Target, the LytTR family transcriptional regulator from Lacihabitans: MALKNLHIIRNIELDPEDILMFESDVNYSLIWLQNGRKLTVAKTLKQISEIVKDAPFVRVNRQVMLNAFHVKCLGDNTNKQTVELNNGVKITFSRRRAADAQNYIQKYLIN

Starting binder, an antibody Fv with a heavy and a light chain: VH: DVQLQESGPGLVKPSQSLSLTCSVTGYSVSRYVNWSWIRQFPGNKLEWMGYIRLDGSKNFNPSLKSRFSITRDTSKNQFFLKLNSVTTEDTATYYCTRTDFYPGYRVFWGQGTSVTVSS VL: DIQLTQTTSSLSASLGDRVTISCRASQDVLFFLNWYQQKPDGTVKLLIYYADSLQSGVPSRFTASGSGRDYSLAISNLEQEDIATYFCQQRLGLPYTFGGGTKLEIK

Folding the sequences together gives this model.
Amino acid sequence: MALKNLHIIRNIELDPEDILMFESDVNYSLIWLQNGRKLTVAKTLKQISEIVKDAPFVRVNRQVMLNAFHVKCLGDNTNKQTVELNNGVKITFSRRRAADAQNYIQKYLIN
Amino acid sequence: DVQLQESGPGLVKPSQSLSLTCSVTGYSVSRYVNWSWIRQFPGNKLEWMGYIRLDGSKNFNPSLKSRFSITRDTSKNQFFLKLNSVTTEDTATYYCTRTDFYPGYRVFWGQGTSVTVSS
Amino acid sequence: DIQLTQTTSSLSASLGDRVTISCRASQDVLFFLNWYQQKPDGTVKLLIYYADSLQSGVPSRFTASGSGRDYSLAISNLEQEDIATYFCQQRLGLPYTFGGGTKLEIK
């Protein structure tokens, strides 16, 4: 399926390639750009997940849905419950989601 | 480093089709790239024409309507512009670009090729 | 379409000066604004992306800022190699659009 622009913000088509992750905050979400800038949108992660279902985003915990294309590495050693993004941010998987999210992300990693 | 070079005819007659080639050399580790055409009219005005992504998805400037297309040949590391039914208003310098989104945002430009549309 | 206006089409300055080039959008572009440098020979390179992020390999004397509709590029300690035309570009909305350019000359 070819990648399409995302209608998350009214009258705006965002390129999924620009988006590092989505972060929930109560009644709104933050869109993180690659350089760390954040845009606010009045949508929940559940609402966003329907909009981005055909793009490489995966929910990793209650608060974060990340772009698998921007993952630098998965945690190893003693902390297999983390993922590091291209900007150096580290996110902890929820226990319930860890296996599925790691398997999803693994498909996009370069070995 | 990534390098781009445009090639094609410098002169095209009105009502004909313009075809240009962008040849890409060099290495990049990016997993996400866009390949674009941008033209610069006399008087310096720049116009984004459109892009094709690595997965084949495309977005075009609506001002070009159905006249414009981009195709890609991954085996030759090339992508192509075709612009049908040209007029003198299509006289411009044509640039190809590559945008890399991983591991960081980068944009590479070709050197540009001058195209004149004249009878 | 989102229009970008660079009201100053030509700017003259001396070596070592600091100059500022402005770009105003017809609507909020949410930091999706790039700055490009076009040398007199026609070569173009990216200077700034996401409004204020400096591209790798670009001298730190280039800085940029802005939000909403108003963005600017600043060049400190002007050098001869900075003779160029500078363009802003928005990439929030399709079609992506450019400003009209600001030509920098050294007197």

Every structure and binding outcome here is a computed estimate, not a measurement, and would need experiments to confirm it. Residues are numbered sequentially along each chain.

## Design 1: heavy-chain F101M

Heavy-chain Phe101 sits in CDR-H3, one of the antibody's binding loops. What happens when it becomes methionine?

Prediction: F101M is a poorer predicted binder than the starting design, which stays the reference. Phe101 rests against target Glu17. Met101 does too, and its backbone adds a hydrogen bond to target Gln34. Elsewhere, heavy-chain Arg53 loses its salt bridge with Glu17, and light-chain Tyr50 loses its hydrogen bond to Gln34. The lost charge pairing may outweigh the new bond.

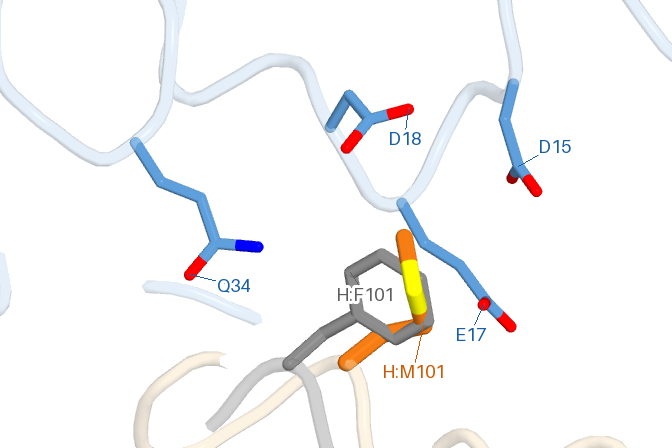
Heavy-chain F101M with target Asp15, Glu17, Asp18 and Gln34; the old side chain is gray, the new one orange and the target's residues blue. The close-ups each come from a single predicted structure, whose polar contacts are dashed; the text follows the consensus of the predictions, so the two can differ.

## Design 2: heavy-chain R31Y

Arg31, in CDR-H1, hydrogen-bonds to the backbone of target Tyr108 and lies against target Ile110. Can an uncharged aromatic ring take its place?

Prediction: R31Y leaves predicted affinity about the same, so the reference is unchanged. Tyr31 gives up the hydrogen bond but makes contact with both Tyr108 and Ile110. That aromatic contact probably compensates for the lost polar one.

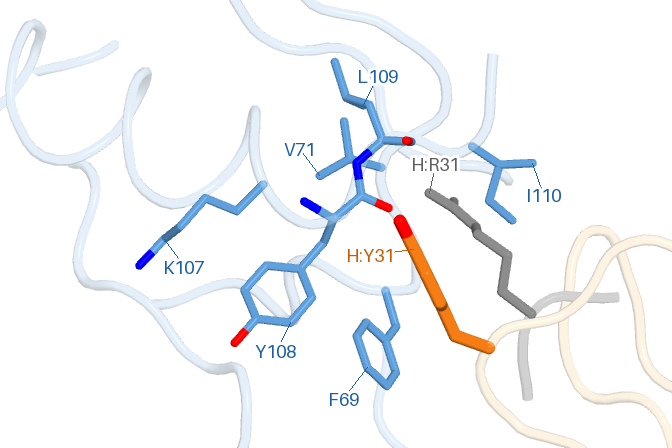
Heavy-chain R31Y with target Phe69, Val71, Lys107, Tyr108, Leu109 and Ile110.

## Design 3: heavy-chain R53Q

Arg53 is in CDR-H2, facing acidic target residues. Does a side chain that is polar but uncharged do the same job?

Prediction: with R53Q, predicted binding is far weaker, and the reference stays. Arg53 forms salt bridges with target Asp15 and Glu17, hydrogen-bonds to target Asn5 and the backbone of target Leu3, and presses on Leu3. Gln53 keeps only a slight contact with Glu17. Heavy-chain Asp55 also loses its hydrogen bond to the Leu3 backbone, while Tyr102 and Tyr105 gain minor contacts. Losing the positive charge beside two acids is the likely reason.

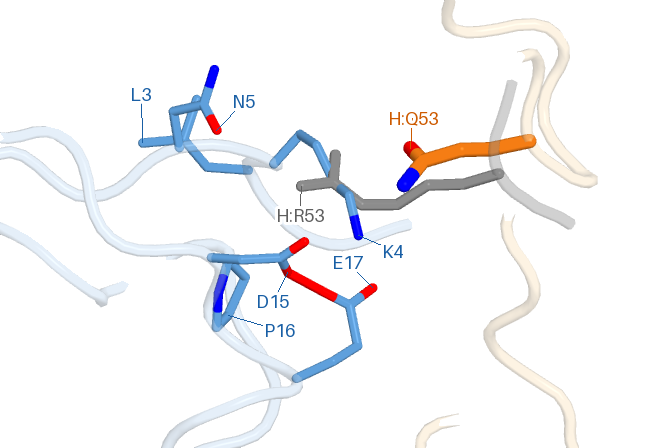
Heavy-chain R53Q with target Leu3, Lys4, Asn5, Asp15, Pro16 and Glu17.

## Design 4: heavy-chain R53Y

What if position 53 takes a large aromatic side chain instead?

Prediction: R53Y is a poorer predicted binder, and the reference holds. Tyr53 rests against target Glu17 but makes none of arginine's salt bridges or hydrogen bonds. Heavy-chain Asp55 shifts its hydrogen bond from the backbone of target Leu3 to that of target Ala2, and the backbone of heavy-chain Tyr105 bonds to target Gln34. Bulk seems unable to replace charge here.

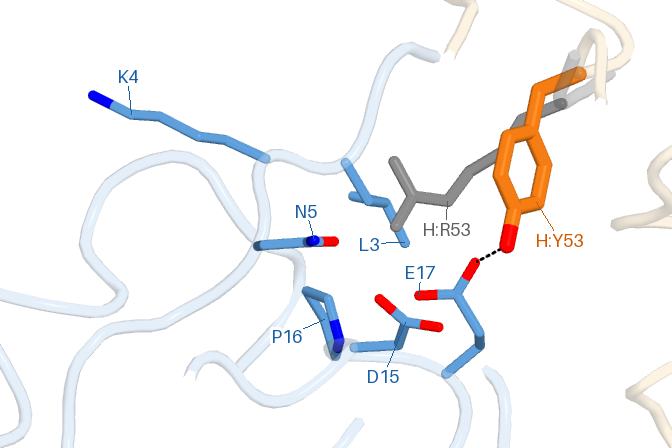
Heavy-chain R53Y with target Leu3, Lys4, Asn5, Asp15, Pro16 and Glu17.

## Design 5: four heavy-chain swaps

Now R31I, D55M, F101Y and P103H arrive together, all in the heavy chain. Do they help as a set?

Prediction: the modelled interface deteriorates, and the reference stays. Ile31 moves onto target Phe69 and loses arginine's bond to the Tyr108 backbone. Met55 only grazes target Met1 and Ala2, where Asp55 had a hydrogen bond to the Leu3 backbone. Tyr101 gains a hydrogen bond to target Asp15 and touches Glu17 and Gln34. His103, like Pro103, makes slight contact with target Asn86. Lost polar contacts may contribute, but no single swap can be blamed.

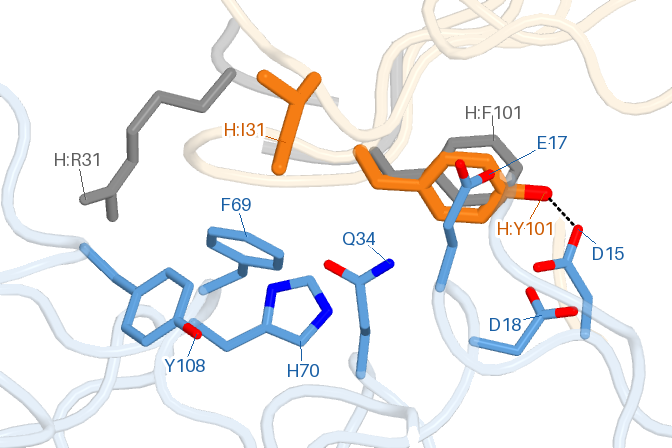
Heavy-chain F101Y and R31I with target Asp15, Glu17, Asp18, Gln34, Phe69, His70 and Tyr108.

## Design 6: heavy-chain Y32L

Tyr32, in CDR-H1, lies against target Leu3, Glu17 and Phe69. Would a smaller, purely greasy side chain serve?

Prediction: Y32L is a better predicted binder and becomes the new reference. Leu32 keeps Glu17 and Phe69 and trades Leu3 for target His70, while heavy-chain Arg53 now also rests against Glu17. A compact hydrophobic side chain seems to suit the Phe69 surface.

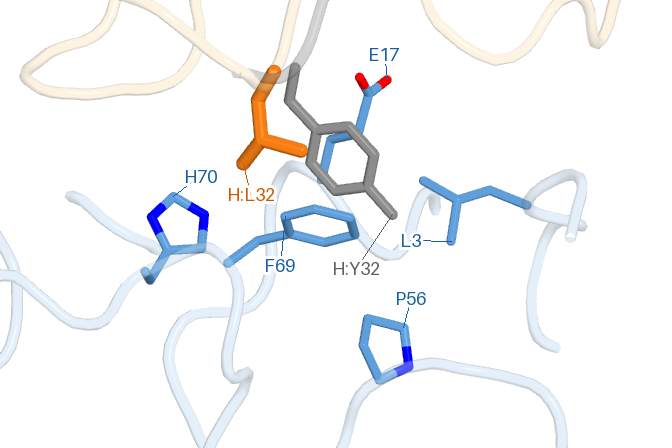
Heavy-chain Y32L with target Leu3, Glu17, Pro56, Phe69 and His70.

## Design 7: swaps in both chains

Heavy-chain R53K and D55Y join light-chain Y50F and D52E. R53K and D52E preserve charge. Is that enough?

Prediction: this design is predicted to bind far more weakly, so the Y32L design remains the reference. Lys53 keeps the salt bridges with target Asp15 and Glu17 but loses the hydrogen bonds to Asn5 and the Leu3 backbone. Tyr55 reaches target Met1 and Phe69 but also drops its Leu3 backbone bond. Phe50 loses a hydrogen bond to target Asp18, whereas Glu52 keeps its salt bridge with target Arg37. The missing hydrogen bonds may matter, though the swaps cannot be separated.

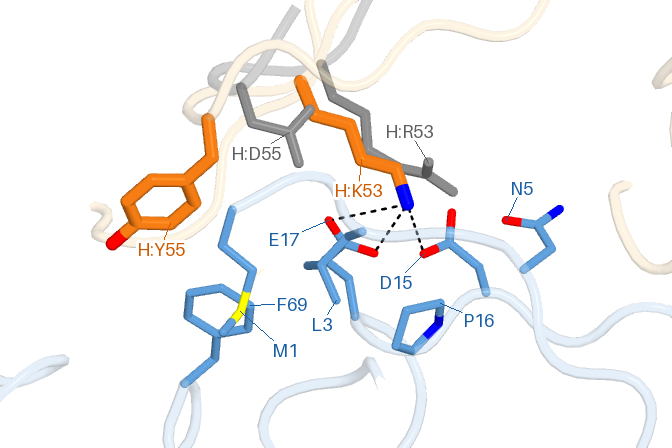
Heavy-chain R53K and D55Y with target Met1, Leu3, Asn5, Asp15, Pro16, Glu17 and Phe69.

## Design 8: another mixed set

Heavy-chain R53K and Y105H are combined with light-chain F31A and D52N. What does the model make of them?

Prediction: predicted affinity is far lower, and the reference is kept. Lys53 again holds both salt bridges without arginine's hydrogen bonds. His105 loses a slight contact with target Gln34, Ala31 only grazes target Arg37, and Asn52 loses its salt bridge with Arg37. Removing that negative charge is a plausible part of the loss, but the set hides each swap's share.

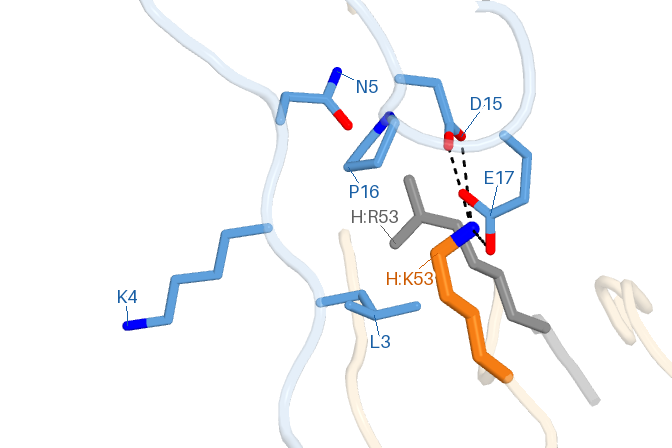
Heavy-chain R53K with target Leu3, Lys4, Asn5, Asp15, Pro16 and Glu17.

## Design 9: heavy-chain S57V

Ser57, in CDR-H2, makes only slight contact with target Ala2 and Leu3. Is there room for a greasier valine?

Prediction: S57V is a far poorer predicted binder, leaving the reference in place. Val57 actually sits more firmly against Ala2, while heavy-chain Asn34 loses its hydrogen bond to target Glu17. These contacts do not account for so large a drop.

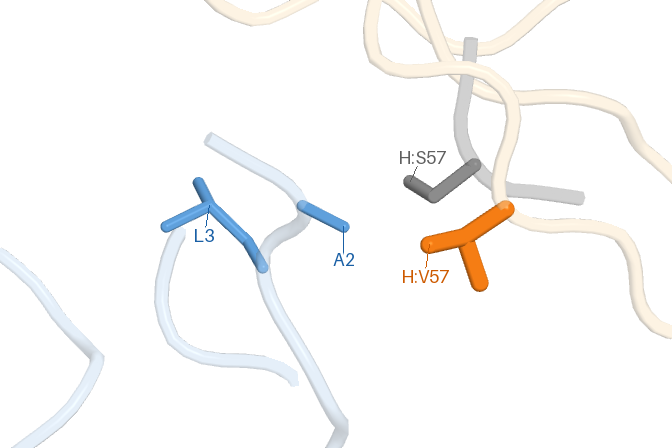
Heavy-chain S57V with target Ala2 and Leu3.

## Design 10: light-chain F32L

Phe32, in CDR-L1, touches target Leu14, Asp18 and Leu33. Can leucine cover the same ground?

Prediction: predicted binding is far weaker with F32L, and the reference stands. Leu32 keeps only Leu33. Light-chain Arg91 gains a salt bridge with target Asp15, but heavy-chain Asn34 loses its bond to Glu17. The smaller side chain probably covers too little surface in this design.

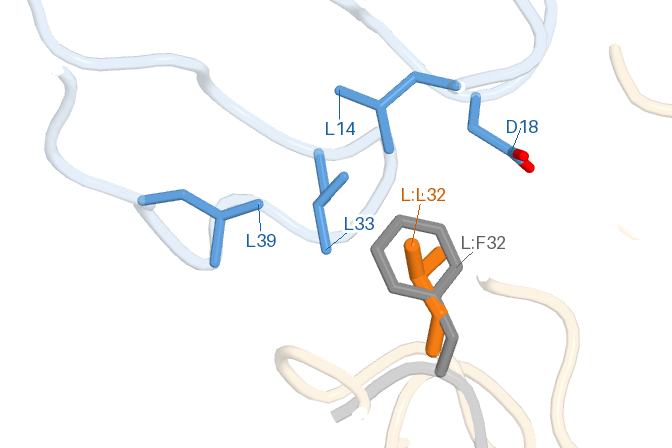
Light-chain F32L with target Leu14, Asp18, Leu33 and Leu39.

## Design 11: four swaps across the chains

Heavy-chain R31K, L32F and F101Y come with light-chain L30Q. Do the added polar groups pay off?

Prediction: the modelled interface deteriorates badly, so the reference does not move. Yet Lys31 bonds to the backbones of target Tyr108 and Ile110, and Tyr101 gains a hydrogen bond to target Asp15. Phe32 loses target His70, Gln30 keeps leucine's slight contacts, and heavy-chain Asn34 loses its bond to Glu17. The contacts do not explain the size of the loss.

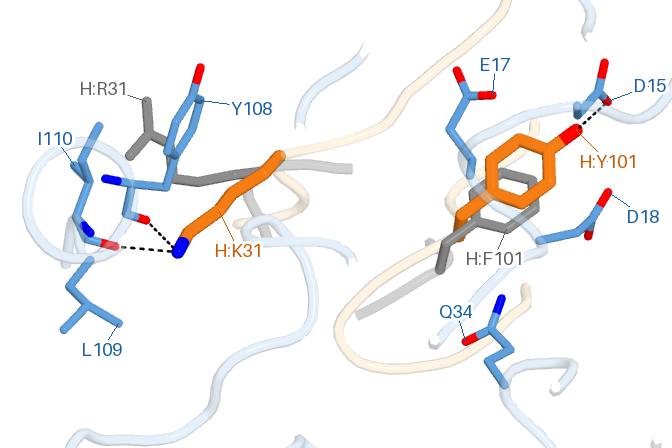
Heavy-chain F101Y and R31K with target Asp15, Glu17, Asp18, Gln34, Tyr108, Leu109 and Ile110.

## Design 12: V29K, R53P, D55V and L94F

The first three swaps are in the heavy chain, the last in the light chain. How does the interface respond?

Prediction: this is a far poorer predicted binder, and the reference is retained. Pro53 touches nothing steadily, so all of arginine's contacts vanish. Val55 loses the bond to the Leu3 backbone, Phe94 settles against target Asn5, and position 29 has no steady contact before or after. Loss of charge at 53 fits the result, though it is not isolated.

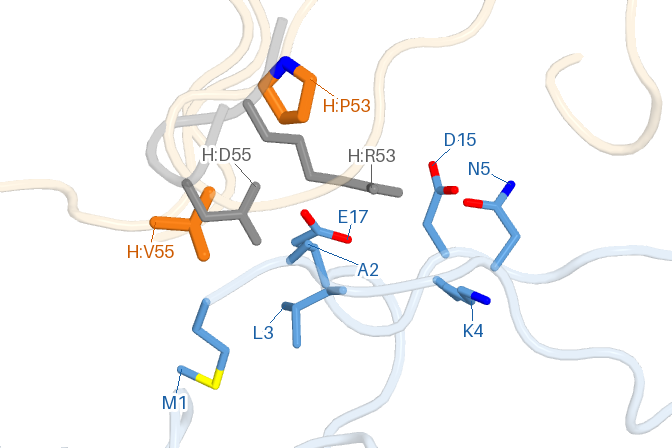
Heavy-chain R53P and D55V with target Met1, Ala2, Leu3, Lys4, Asn5, Asp15 and Glu17.

## Design 13: N34Y, Y51M, L30V and S53Y

Two heavy-chain swaps, N34Y and Y51M, meet two light-chain ones, L30V and S53Y. Does the complex hold together?

Prediction: it is predicted to bind far more weakly, and the reference remains. In the reference, heavy-chain Asn34 bonds to target Glu17 and light-chain Ser53 to target Asn35; heavy-chain Tyr51 and light-chain Leu30 make slight contacts. The model cannot place the new complex reliably, so its contacts offer no explanation.

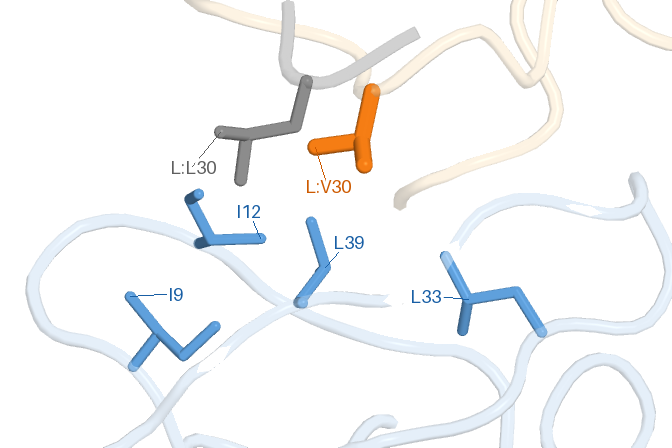
Light-chain L30V with target Ile9, Ile12, Leu33 and Leu39.

## Design 14: light-chain G93N

Gly93, in CDR-L3, has no steady contact with the target. What might a polar side chain find there?

Prediction: predicted binding is stronger, and G93N joins Y32L in the new reference. Asn93 hydrogen-bonds to the backbones of target Asn11 and Glu13. Glycine has no side chain to make such bonds, which likely explains the gain.

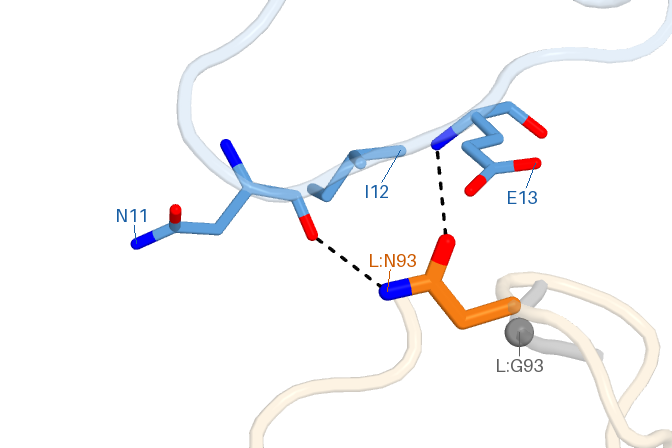
Light-chain G93N with target Asn11, Ile12 and Glu13.

## Design 15: light-chain F32L, again

The swap from design 10 returns, now alongside Asn93. Does the new setting change its effect?

Prediction: F32L is now about level with the reference, which stays. Leu32 touches target Asp18 but loses Leu14 and Leu33. Light-chain Leu30 and Phe31 gain contact with target Leu39, and Arg91 gains a salt bridge with Asp15. These gains may offset the loss, but similar ones in design 10 did not, so the contrast remains unexplained.

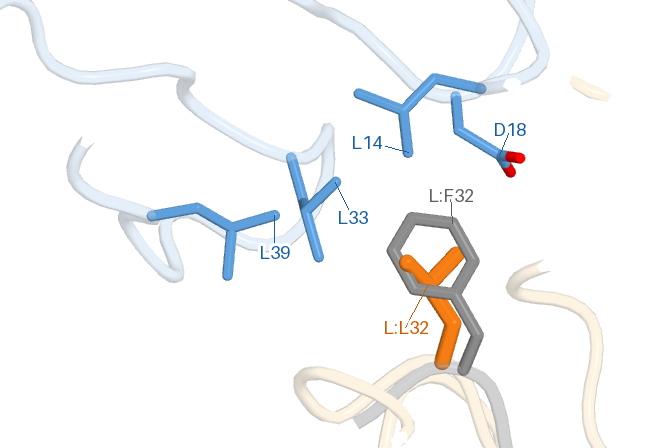
Light-chain F32L with target Leu14, Asp18, Leu33 and Leu39.

## Design 16: S30A, N34I, Y102S and Y96K

Three heavy-chain swaps, S30A, N34I and Y102S, are paired with light-chain Y96K. Where does this mixture lead?

Prediction: it is a better predicted binder and becomes the reference. Ile34 rests against target Glu17, which Asn34 only grazed. Ser102 bonds to target Asn86 and the Phe69 backbone, replacing tyrosine's bond to the Val71 backbone. Lys96 forms a salt bridge with target Asp15; Ala30, like Ser30, has no steady contact. Pairing lysine with an acid is a sensible source of gain, but credit cannot be divided.

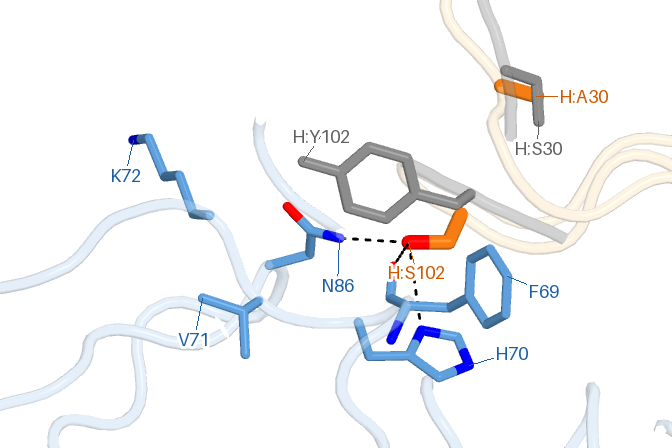
Heavy-chain Y102S and S30A with target Phe69, His70, Val71, Lys72 and Asn86.

## Design 17: light-chain S53T

Ser53, in CDR-L2, hydrogen-bonds to target Asn35. Does one extra methyl group matter?

Prediction: S53T makes essentially no difference to predicted affinity, and the reference stays. Thr53 keeps the same hydrogen bond, consistent with both side chains carrying a hydroxyl.

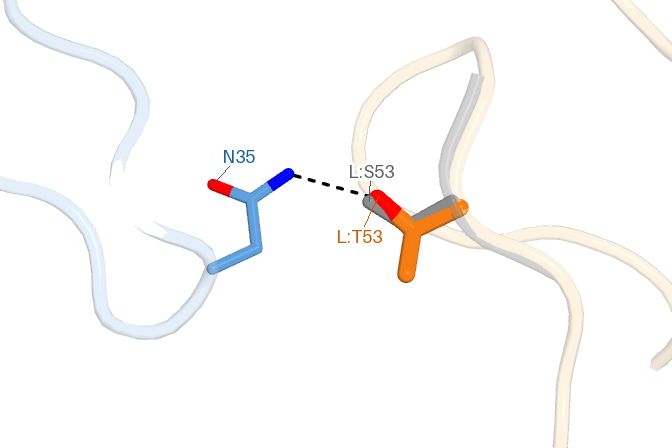
Light-chain S53T with target Asn35.

## The overall best

The best design is number 16, carrying Y32L, G93N, S30A, N34I, Y102S and Y96K. It is a far better predicted binder than the start.

Final binder, heavy and light chains: VH: DVQLQESGPGLVKPSQSLSLTCSVTGYSVARLVIWSWIRQFPGNKLEWMGYIRLDGSKNFNPSLKSRFSITRDTSKNQFFLKLNSVTTEDTATYYCTRTDFSPGYRVFWGQGTSVTVSS VL: DIQLTQTTSSLSASLGDRVTISCRASQDVLFFLNWYQQKPDGTVKLLIYYADSLQSGVPSRFTASGSGRDYSLAISNLEQEDIATYFCQQRLNLPKTFGGGTKLEIK

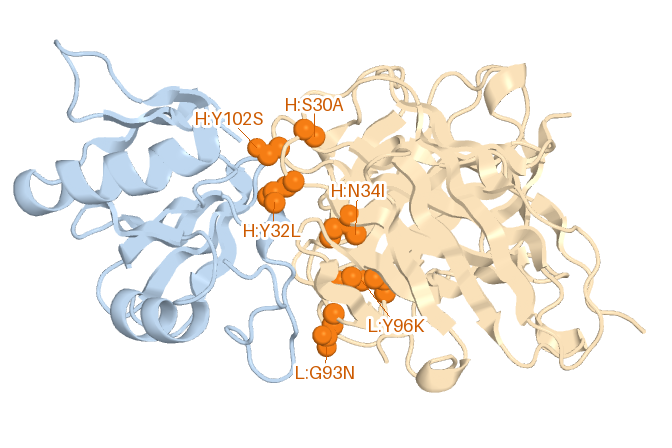
The whole final complex, with the target pale blue, the binder pale orange and the side chains that differ from the start as orange spheres.

## What this target wants from a binder

The predictions favor positive charge facing the target's acidic Asp15, Glu17 and Asp18. Heavy-chain Arg53 is the clearest anchor: glutamine and tyrosine each weaken predicted binding alone, and every set replacing it, even with lysine, fares far worse. Light-chain Arg91 and Lys96 also pair with these acids in the final model, though Lys96 is untested alone.

Near target Phe69, heavy-chain position 32 favors leucine over tyrosine; phenylalanine appears only in a losing set. Heavy-chain Phe101 is best kept, since methionine is poorer alone and tyrosine appears only in losing sets. Heavy-chain position 31 is more forgiving, accepting tyrosine in place of arginine.

On the light chain, a polar Asn93 that reaches the target's backbone is favored, and a small hydroxyl side chain suits position 53. Phe32 is the safer choice, because leucine ranges from far worse to neutral depending on its surroundings. Asp52 pairs with target Arg37, so keeping its negative charge is sensible, if unproven.

The swaps to avoid are those that remove charge at heavy-chain 53 or put valine at heavy-chain 57. Changes at heavy-chain Asp55 call for caution: they appear only in losing sets, each time losing a bond to the Leu3 backbone.